The target is a DNA-binding transcriptional regulator of the CsgD family from Streptomycetaceae, or possibly one domain of it: MNNDGPVLSALDAQVLEGVARGESTVQLASRLYLSRQGIEYRVGQMLRRFDAPNRPALVARAHALGVFAAGQWPPRVLPERVK

The binder is a nanobody (VHH) with this starting sequence: QVQLQESGGGLVQAGGSLRLSCAASGRIDSNTWMGWYRQAPGKEREFVATIFDDGVTFYADSVKGRFTISRDNAKNTVYLQMNSLKPEDTAVYYCAAIEISWGGSGSKGGGVILYWGQGTQVTVSS

In silico complex, binder last:
């Protein structure tokens, strides 16, 4: 349980934090200097990895798996979950 | 710190090919990806192609099927093979490297550091 949670690249951690904050694909693409298609690719990979059907479910599952720091706004991925 | 140097631009007839190179100096790691943008006279800079650190690539619709981005990690170099060139491809082509810092240790949040090359002119004549 403790060591079987997901580990994310810095890029994917940034994307996930942005999704948890409610950023749109356009906002993420602009902030991260990626194409919209590149953002959708990263989100899609995370949806599959987290077995989530959509972005709200992705955030909820990431929270349940201990990816985010508890009780913190804005949402932050825990350091041990970033490679 | 990343510094980028483009090469391979020039004048070419429509239907021809060019290969652009972008050599990066400095450290390139899994938190940095590279891509190509272009700016035609009087227009805004537009996305052309990007390659992620895992090798996955994306292209603007206007170049898909004609351009190929690739990377030589040993040389820290990204290439853009441009085939079937059209006059509409005339632009200054800029290499970009995008470094994501996540900043987890300080709880400051991450940043994005954007590096641009100086650009290389591609001119496609009819």
């Amino acid at each position: 349980m403790n060591n079987d949670g997901p580990v994310l690249s810095a890029l994917d951690a940034q994307v996930l934090e942005g999704v948890a904050r409610g950023e749109s694909t356009v906002q993420l693409a602009s902030r991260l200097y990626l194409s919209r298609q590149g953002i959708e690719y990263r989100v899609g990979q995370m949806l599959r990895r987290f077995d989530a059907p959509n972005r709200p479910a992705l955030v909820a599952r990431a929270h349940a798996l201990g990816v985010f720091a508890a009780g913190q706004w804005p949402p932050r991925v825990l350091p041990e979950r970033v490679k | 710190q990343v510094q980028l140097q483009e090469s391979g631009g020039g004048l070419v007839q429509a239907g021809g090919s060019l290969r652009l190179s972008c050599a990066a100096s400095g450290r390139i790691d899994s938190n940095t990806w590279m891509g190509w943008y272009r700016q035609a006279p009087g227009k805004e800079r537009e996305f052309v192609a990007t390659i992620f650190d895992d090798g996955v690539t994306f292209y603007a619709d206007s170049v898909k099927g004609r351009f190929t981005i690739s990377r030589d990690n040993a040389k820290n170099t990204v290439y853009l093979q441009m085939n079937s060139l059209k006059p509409e491809d005339t632009a200054v082509y800029y290499c970009a490297a995008i470094e994501i810092s996540w900043g987890g240790s300080g709880s400051k949040g991450g940043g994005v550091i954007l590096y641009w090359g100086q650009g290389t002119q591609v001119t496609v004549s009819s």

The site is largely helical. At its center, the target's Leu32 leads into a loop of Tyr33, Leu34 and Ser35, followed by a helix bearing Gln37, Gly38, Tyr41 and Arg42. Another helix supplies Ala10, Leu11, Gln14 and Glu17, and the C-terminal stretch adds Arg76, Val77 and Val82. Both chains are numbered sequentially, with no antibody numbering scheme. All structures and binding effects described here are predicted by computation, not measured in a laboratory. Each variant is compared with the parent sequence, the best design up to that point.

The first variant, F52A+W102Y, leaves predicted binding about the same. It removes an aromatic ring from the binder's CDR2 loop and shrinks another in CDR3. Neither the starting design nor the variant can be placed reliably on the target, so contacts cannot explain the result, and the two swaps cannot be judged separately.

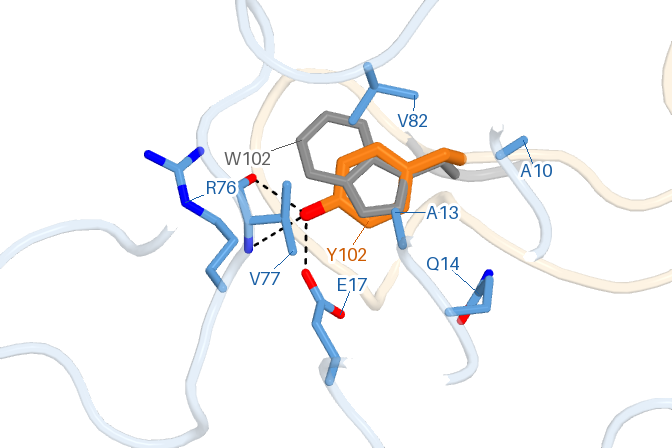
W102Y is shown with the old side chain in gray, the new one in orange, and target residues, including Gln14, Glu17 and Val82, in blue. These views use one predicted model apiece and draw its polar contacts as dashes; the description keeps to bonds found in a majority of the models.

W102F is predicted to impair binding. Phenylalanine has a smaller ring system than tryptophan and lacks its hydrogen-bond donor, but with the binding geometry still uncertain, neither difference can be tied to a contact.

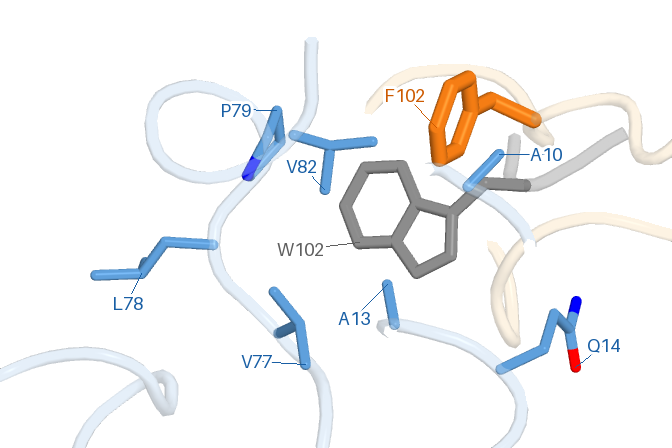
W102F is drawn with the target's Ala13, Gln14, Val77 and Val82.

With W33V+K108S, predicted binding is far stronger, and the variant becomes the parent sequence. The nanobody now takes a well-defined position, in which Val33 of CDR1 rests against the target's Leu34 and Ser108 of CDR3 has no lasting partner. A compact valine may fit where tryptophan obstructs the approach, although removing the lysine's charge could also help. Neither swap is tested alone, so the gain belongs to the pair.

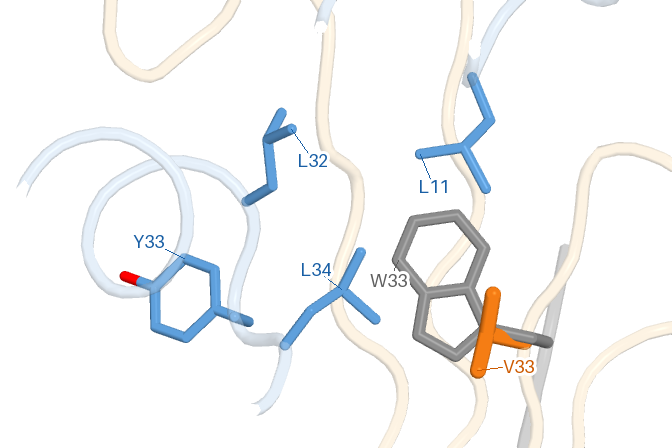
W33V appears with the target's Leu11, Leu32, Tyr33 and Leu34.

G104V makes little difference to predicted binding and is not kept. Neither glycine nor valine at this CDR3 position engages the target consistently, so the added hydrocarbon probably has nothing to cover. The binder's Ile100 loses contact with the target's Leu32, at no evident cost.

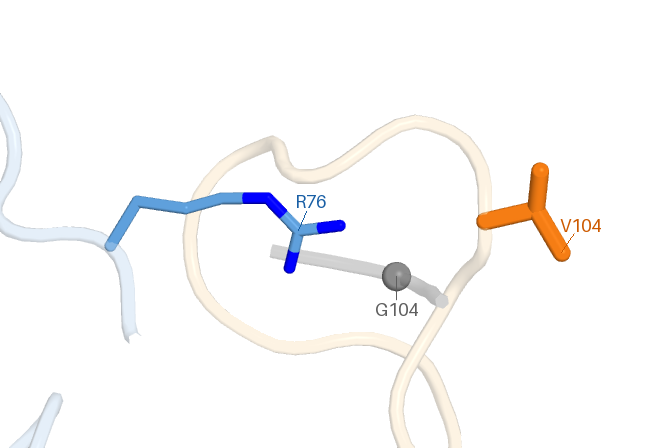
G104V is shown with the target's Arg76, the old binder laid onto the new pose.

The modelled interface is likewise about as good with G106T, and the parent sequence stands. Glycine here in CDR3 has no regular partner, and threonine only grazes the target's Arg76, apparently too lightly to matter.

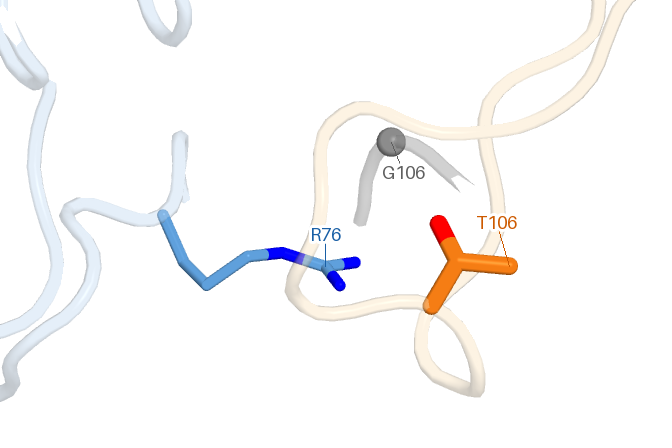
G106T and the target's Arg76 are drawn with the old binder superimposed on the new pose.

F52S is a far poorer predicted binder. In the parent sequence, Phe52 lies against the target's Leu11, Leu34, Gly38 and Arg42. An aromatic ring suits such a place: the leucines offer nonpolar surface, glycine leaves room for a close approach, and arginine can lie along a ring. Serine offers little of this surface, which probably explains why the variant has no dependable placement.

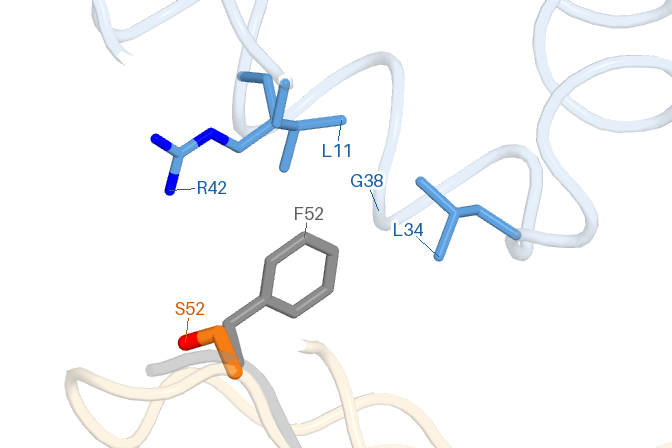
F52S is laid onto the earlier design's pose, among the target's Leu11, Leu34, Gly38 and Arg42.

Predicted binding is weaker with I98L. Ile98 of CDR3 contacts the target's Tyr33, while leucine reaches both Tyr33 and Leu34, and the binder's Phe52 gains the target's Tyr41. Elsewhere, however, the binder's Asn31 loses its packing and hydrogen bond with the target's Ala10, and Ile100 parts from the target's Gln14. Moving the side chain's branch point may shift how the loops sit, a cost that the new contacts do not repay.

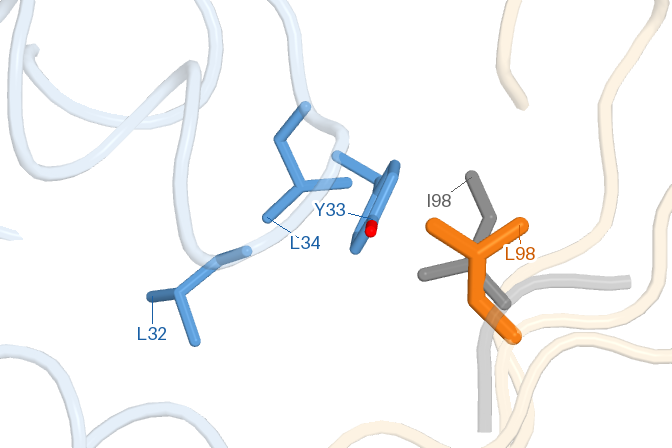
I98L is shown beside the target's Leu32, Tyr33 and Leu34.

The modelled interface deteriorates with V112F. Valine at this CDR3 position meets the target's Leu32 and Tyr33. Phenylalanine keeps both and adds Arg31, while the binder's Tyr37 and Trp116 also come against Tyr33. In exchange, the binder's Asp54 loses a hydrogen bond to the target's Tyr41, and Ile100 leaves the target's Leu32. The larger ring may tilt the nanobody, though the contacts identify no single cause.

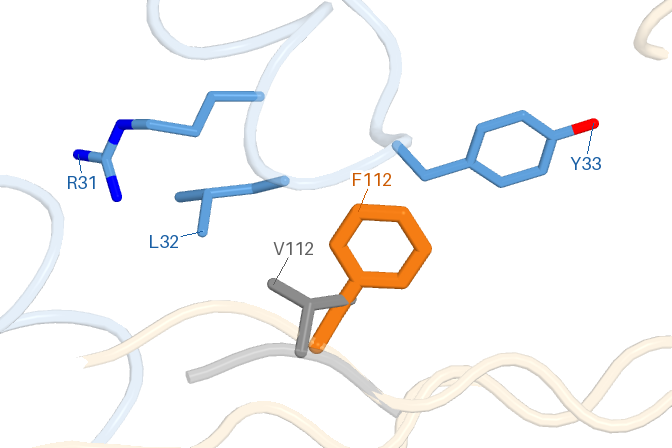
V112F appears with the target's Arg31, Leu32 and Tyr33.

G111T is predicted to impair binding severely. Gly111 of CDR3 forms a hydrogen bond through its backbone to the target's Gln14, whereas the threonine variant finds no convincing position. Glycine allows close approach and backbone angles that a branched residue resists, and either property may be needed here.

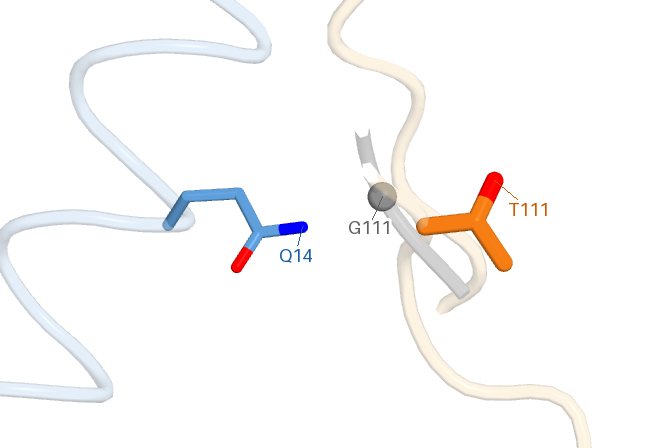
G111T is drawn with the target's Gln14.

M34L neither improves nor impairs predicted binding appreciably, so methionine stays. This CDR1 position makes no sustained contact with the target in either form. It usually points into a nanobody's core, where one nonpolar side chain can often replace another.

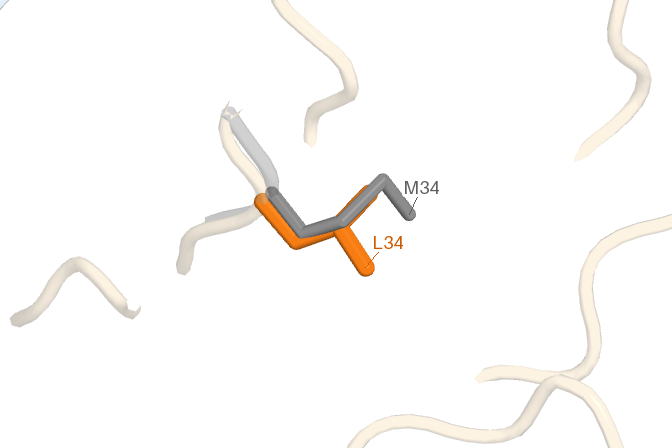
M34L is shown with no target residue close enough to be drawn.

F58I is a better predicted binder and becomes the parent sequence. Isoleucine in this CDR2 position meets the same target residues as phenylalanine: Gln37, Gly38 and Tyr41. The smaller side chain may fit that helix more comfortably, but the contacts do not explain the gain. Indeed, hydrogen bonds from the binder's Asn31 and Asp54 to the target's Ala10 and Tyr41, respectively, disappear, as does the contact of Ile100 with the target's Gln14. Those interactions therefore seem dispensable, and are unlikely by themselves to explain I98L or V112F.

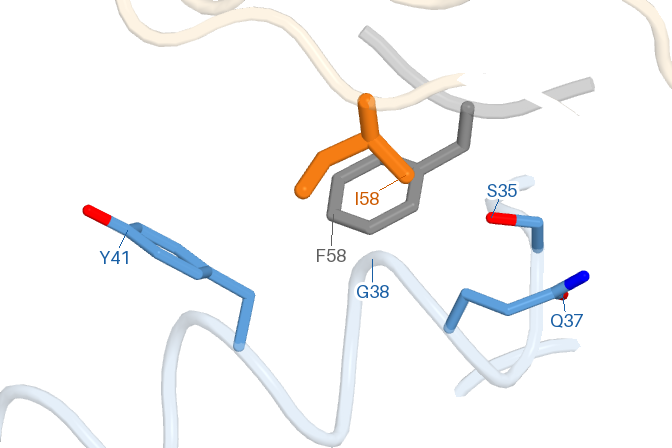
F58I appears beside the target's Ser35, Gln37, Gly38 and Tyr41.

Predicted binding holds level with S108G, which is not carried forward. Serine has no stable partner, and glycine only brushes the target's Gln14, Glu17, Arg21 and Arg76, suggesting that the serine hydroxyl contributes little.

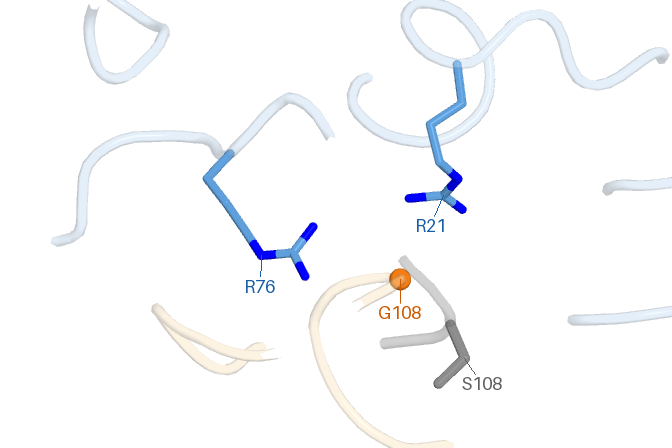
S108G is shown with the target's Arg21 and Arg76.

G103L is about as good a predicted binder as the parent sequence, which is retained. Gly103 of CDR3 has a faint contact with the target's Arg76 that leucine lacks, and the neighboring Trp102 also lets go of that arginine. This edge of the site appears to add little.

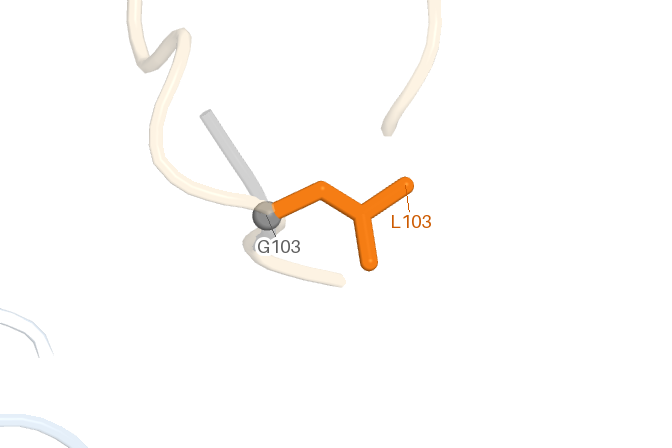
G103L is drawn without target residues, since none lies close enough.

With F52N, predicted binding is far weaker. The ring's contacts with the target's Leu11, Leu34, Gly38 and Arg42 give way to an uncertain placement. Asparagine is larger than serine but still polar, and both results suggest a need for broad nonpolar surface. The earlier F52A came with another swap, in a design that probably had little binding to lose.

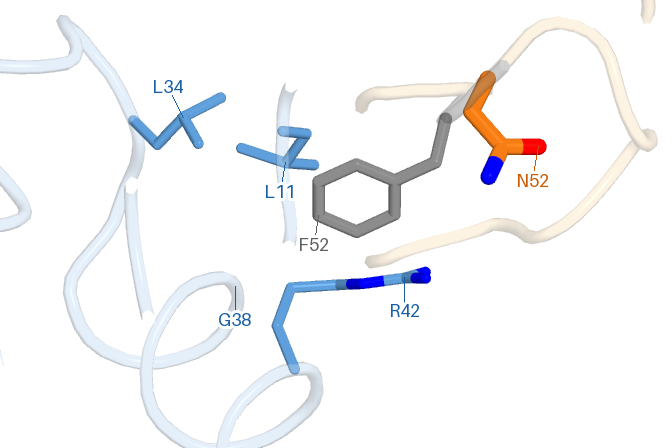
F52N is superimposed on the earlier design's pose, with the target's Leu11, Leu34, Gly38 and Arg42.

The modelled interface deteriorates sharply with D54Y. Asp54 of CDR2 forms a salt bridge with the target's Arg42, the same arginine that Phe52 contacts. Tyrosine removes the negative charge and adds bulk, and the nanobody no longer settles reliably. Loss of the charge pair is the likely cause, though crowding may contribute.

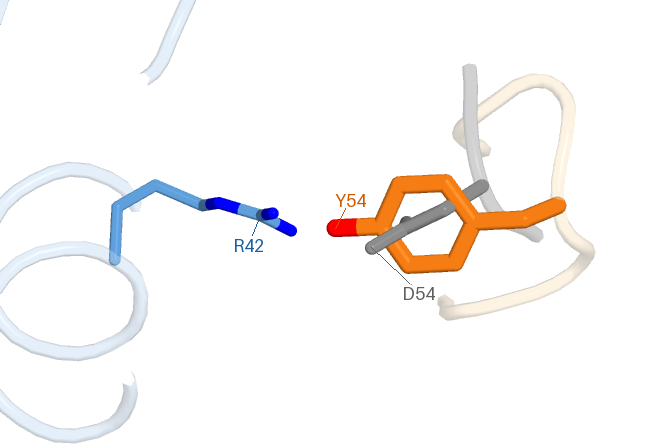
D54Y is laid onto the earlier design's pose beside the target's Arg42.

S105E leaves predicted binding essentially unchanged and is not adopted. The backbone of Ser105 in CDR3 hydrogen-bonds to the target's Arg76, while glutamate makes no persistent contact. Placing an acid near an arginine does not ensure a salt bridge, especially if both remain free to move in water.

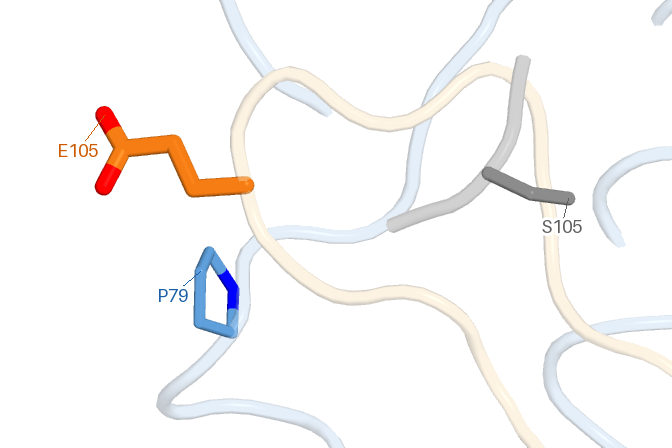
S105E is shown with the target's Pro79, the old binder laid onto the new pose.

L114W is a much poorer predicted binder. Both leucine and tryptophan at this CDR3 position contact the target's Tyr33, but in the variant the binder's Phe52 separates from the target's Leu34. The bulky indole may act as a wedge, keeping its own contact while loosening a more valuable one.

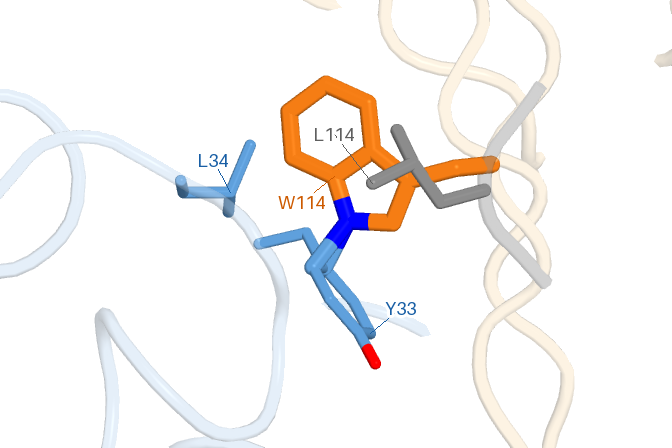
L114W appears with the target's Tyr33 and Leu34.

I100F is predicted to improve binding and joins the parent sequence. Isoleucine at this CDR3 position reaches the target's Ala10 and Leu11; phenylalanine keeps these and extends to Leu32 and Leu34. The ring plausibly helps by spanning the nonpolar surface between the two segments. Its neighbors adjust as well: the binder's Trp102 gives up Ala10, Arg76 and a hydrogen bond to Glu17 on the target, but gains Gln14, to which the backbone of the binder's Gly111 again forms a hydrogen bond.

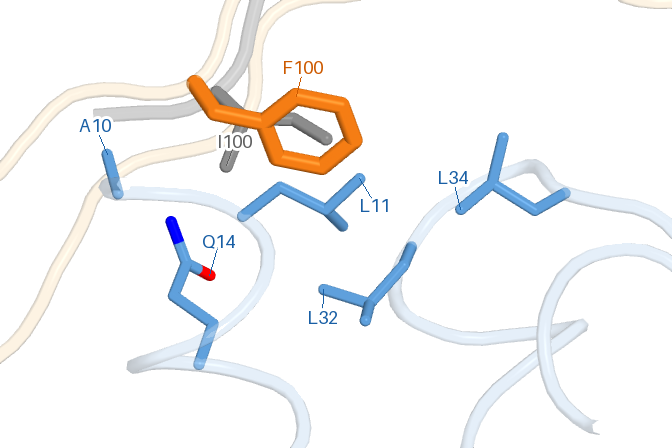
I100F is drawn among the target's Ala10, Leu11, Gln14, Leu32 and Leu34.

In this background, W102F leaves predicted binding about the same, and tryptophan stays. Trp102 lies against the target's Ala13, Gln14, Glu17, Val77 and Val82, whereas phenylalanine retains only Val82, so the wider contact seems to add little. The same swap impairs predicted binding in the starting design, a reminder that its effect depends on the surrounding sequence.

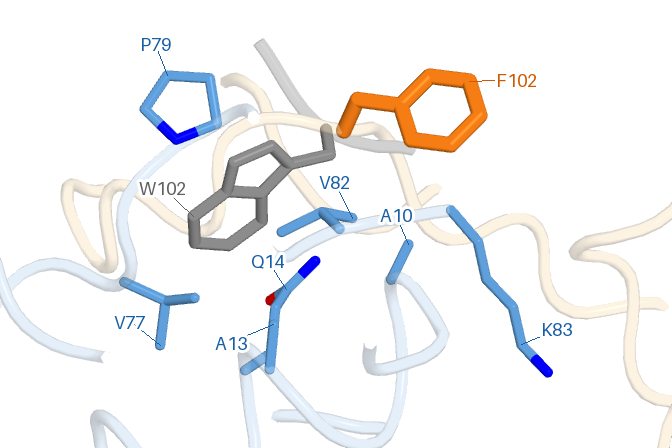
W102F is shown with target residues including Ala13, Gln14, Val77 and Val82.

The best design overall, a far better predicted binder than the start and one with a confidently modelled interface, carries W33V+F58I+I100F+K108S: QVQLQESGGGLVQAGGSLRLSCAASGRIDSNTVMGWYRQAPGKEREFVATIFDDGVTIYADSVKGRFTISRDNAKNTVYLQMNSLKPEDTAVYYCAAIEFSWGGSGSSGGGVILYWGQGTQVTVSS

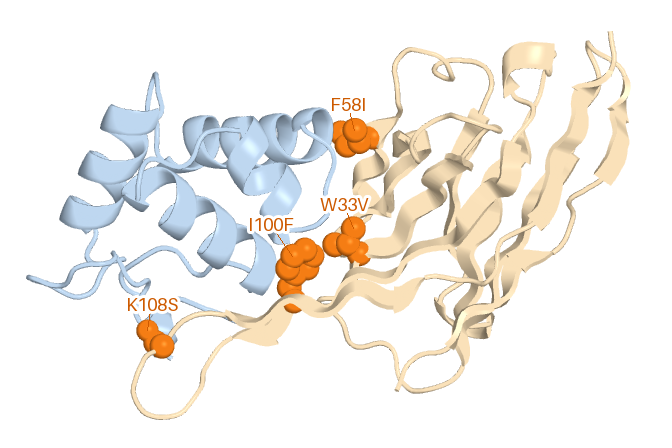
The whole final complex is shown with the target in pale blue, the binder in pale orange, and side chains that differ from the start as orange spheres.

Against this target, the predictions favor a binder that covers the nonpolar surface around the target's Leu11 and Leu34 with two aromatic rings, Phe52 and Phe100, and pairs an acid, Asp54, with the target's Arg42. Medium-sized aliphatic side chains suit the surroundings: Val56 and Ile58 by the target's Tyr41, and Ile98, Val112 and Leu114 around its Tyr33. From the framework, Tyr37 hydrogen-bonds to the backbone of that Tyr33, and Phe47 meets the target's Ser35. The backbones of the binder's Ser101 and Gly111 engage the target's Gln14, and its Val33 and Ser108 are favored as a pair over tryptophan and lysine.

The predictions disfavor small polar residues at binder position 52, tyrosine in place of the acid at 54, leucine at 98, threonine at 111, and large aromatic rings at 112 or 114. Once the interface is established, the swaps tried at binder positions 34, 102 to 106 and 108 make little difference, so predicted binding appears to depend chiefly on close fit and matched charge at the center of the site.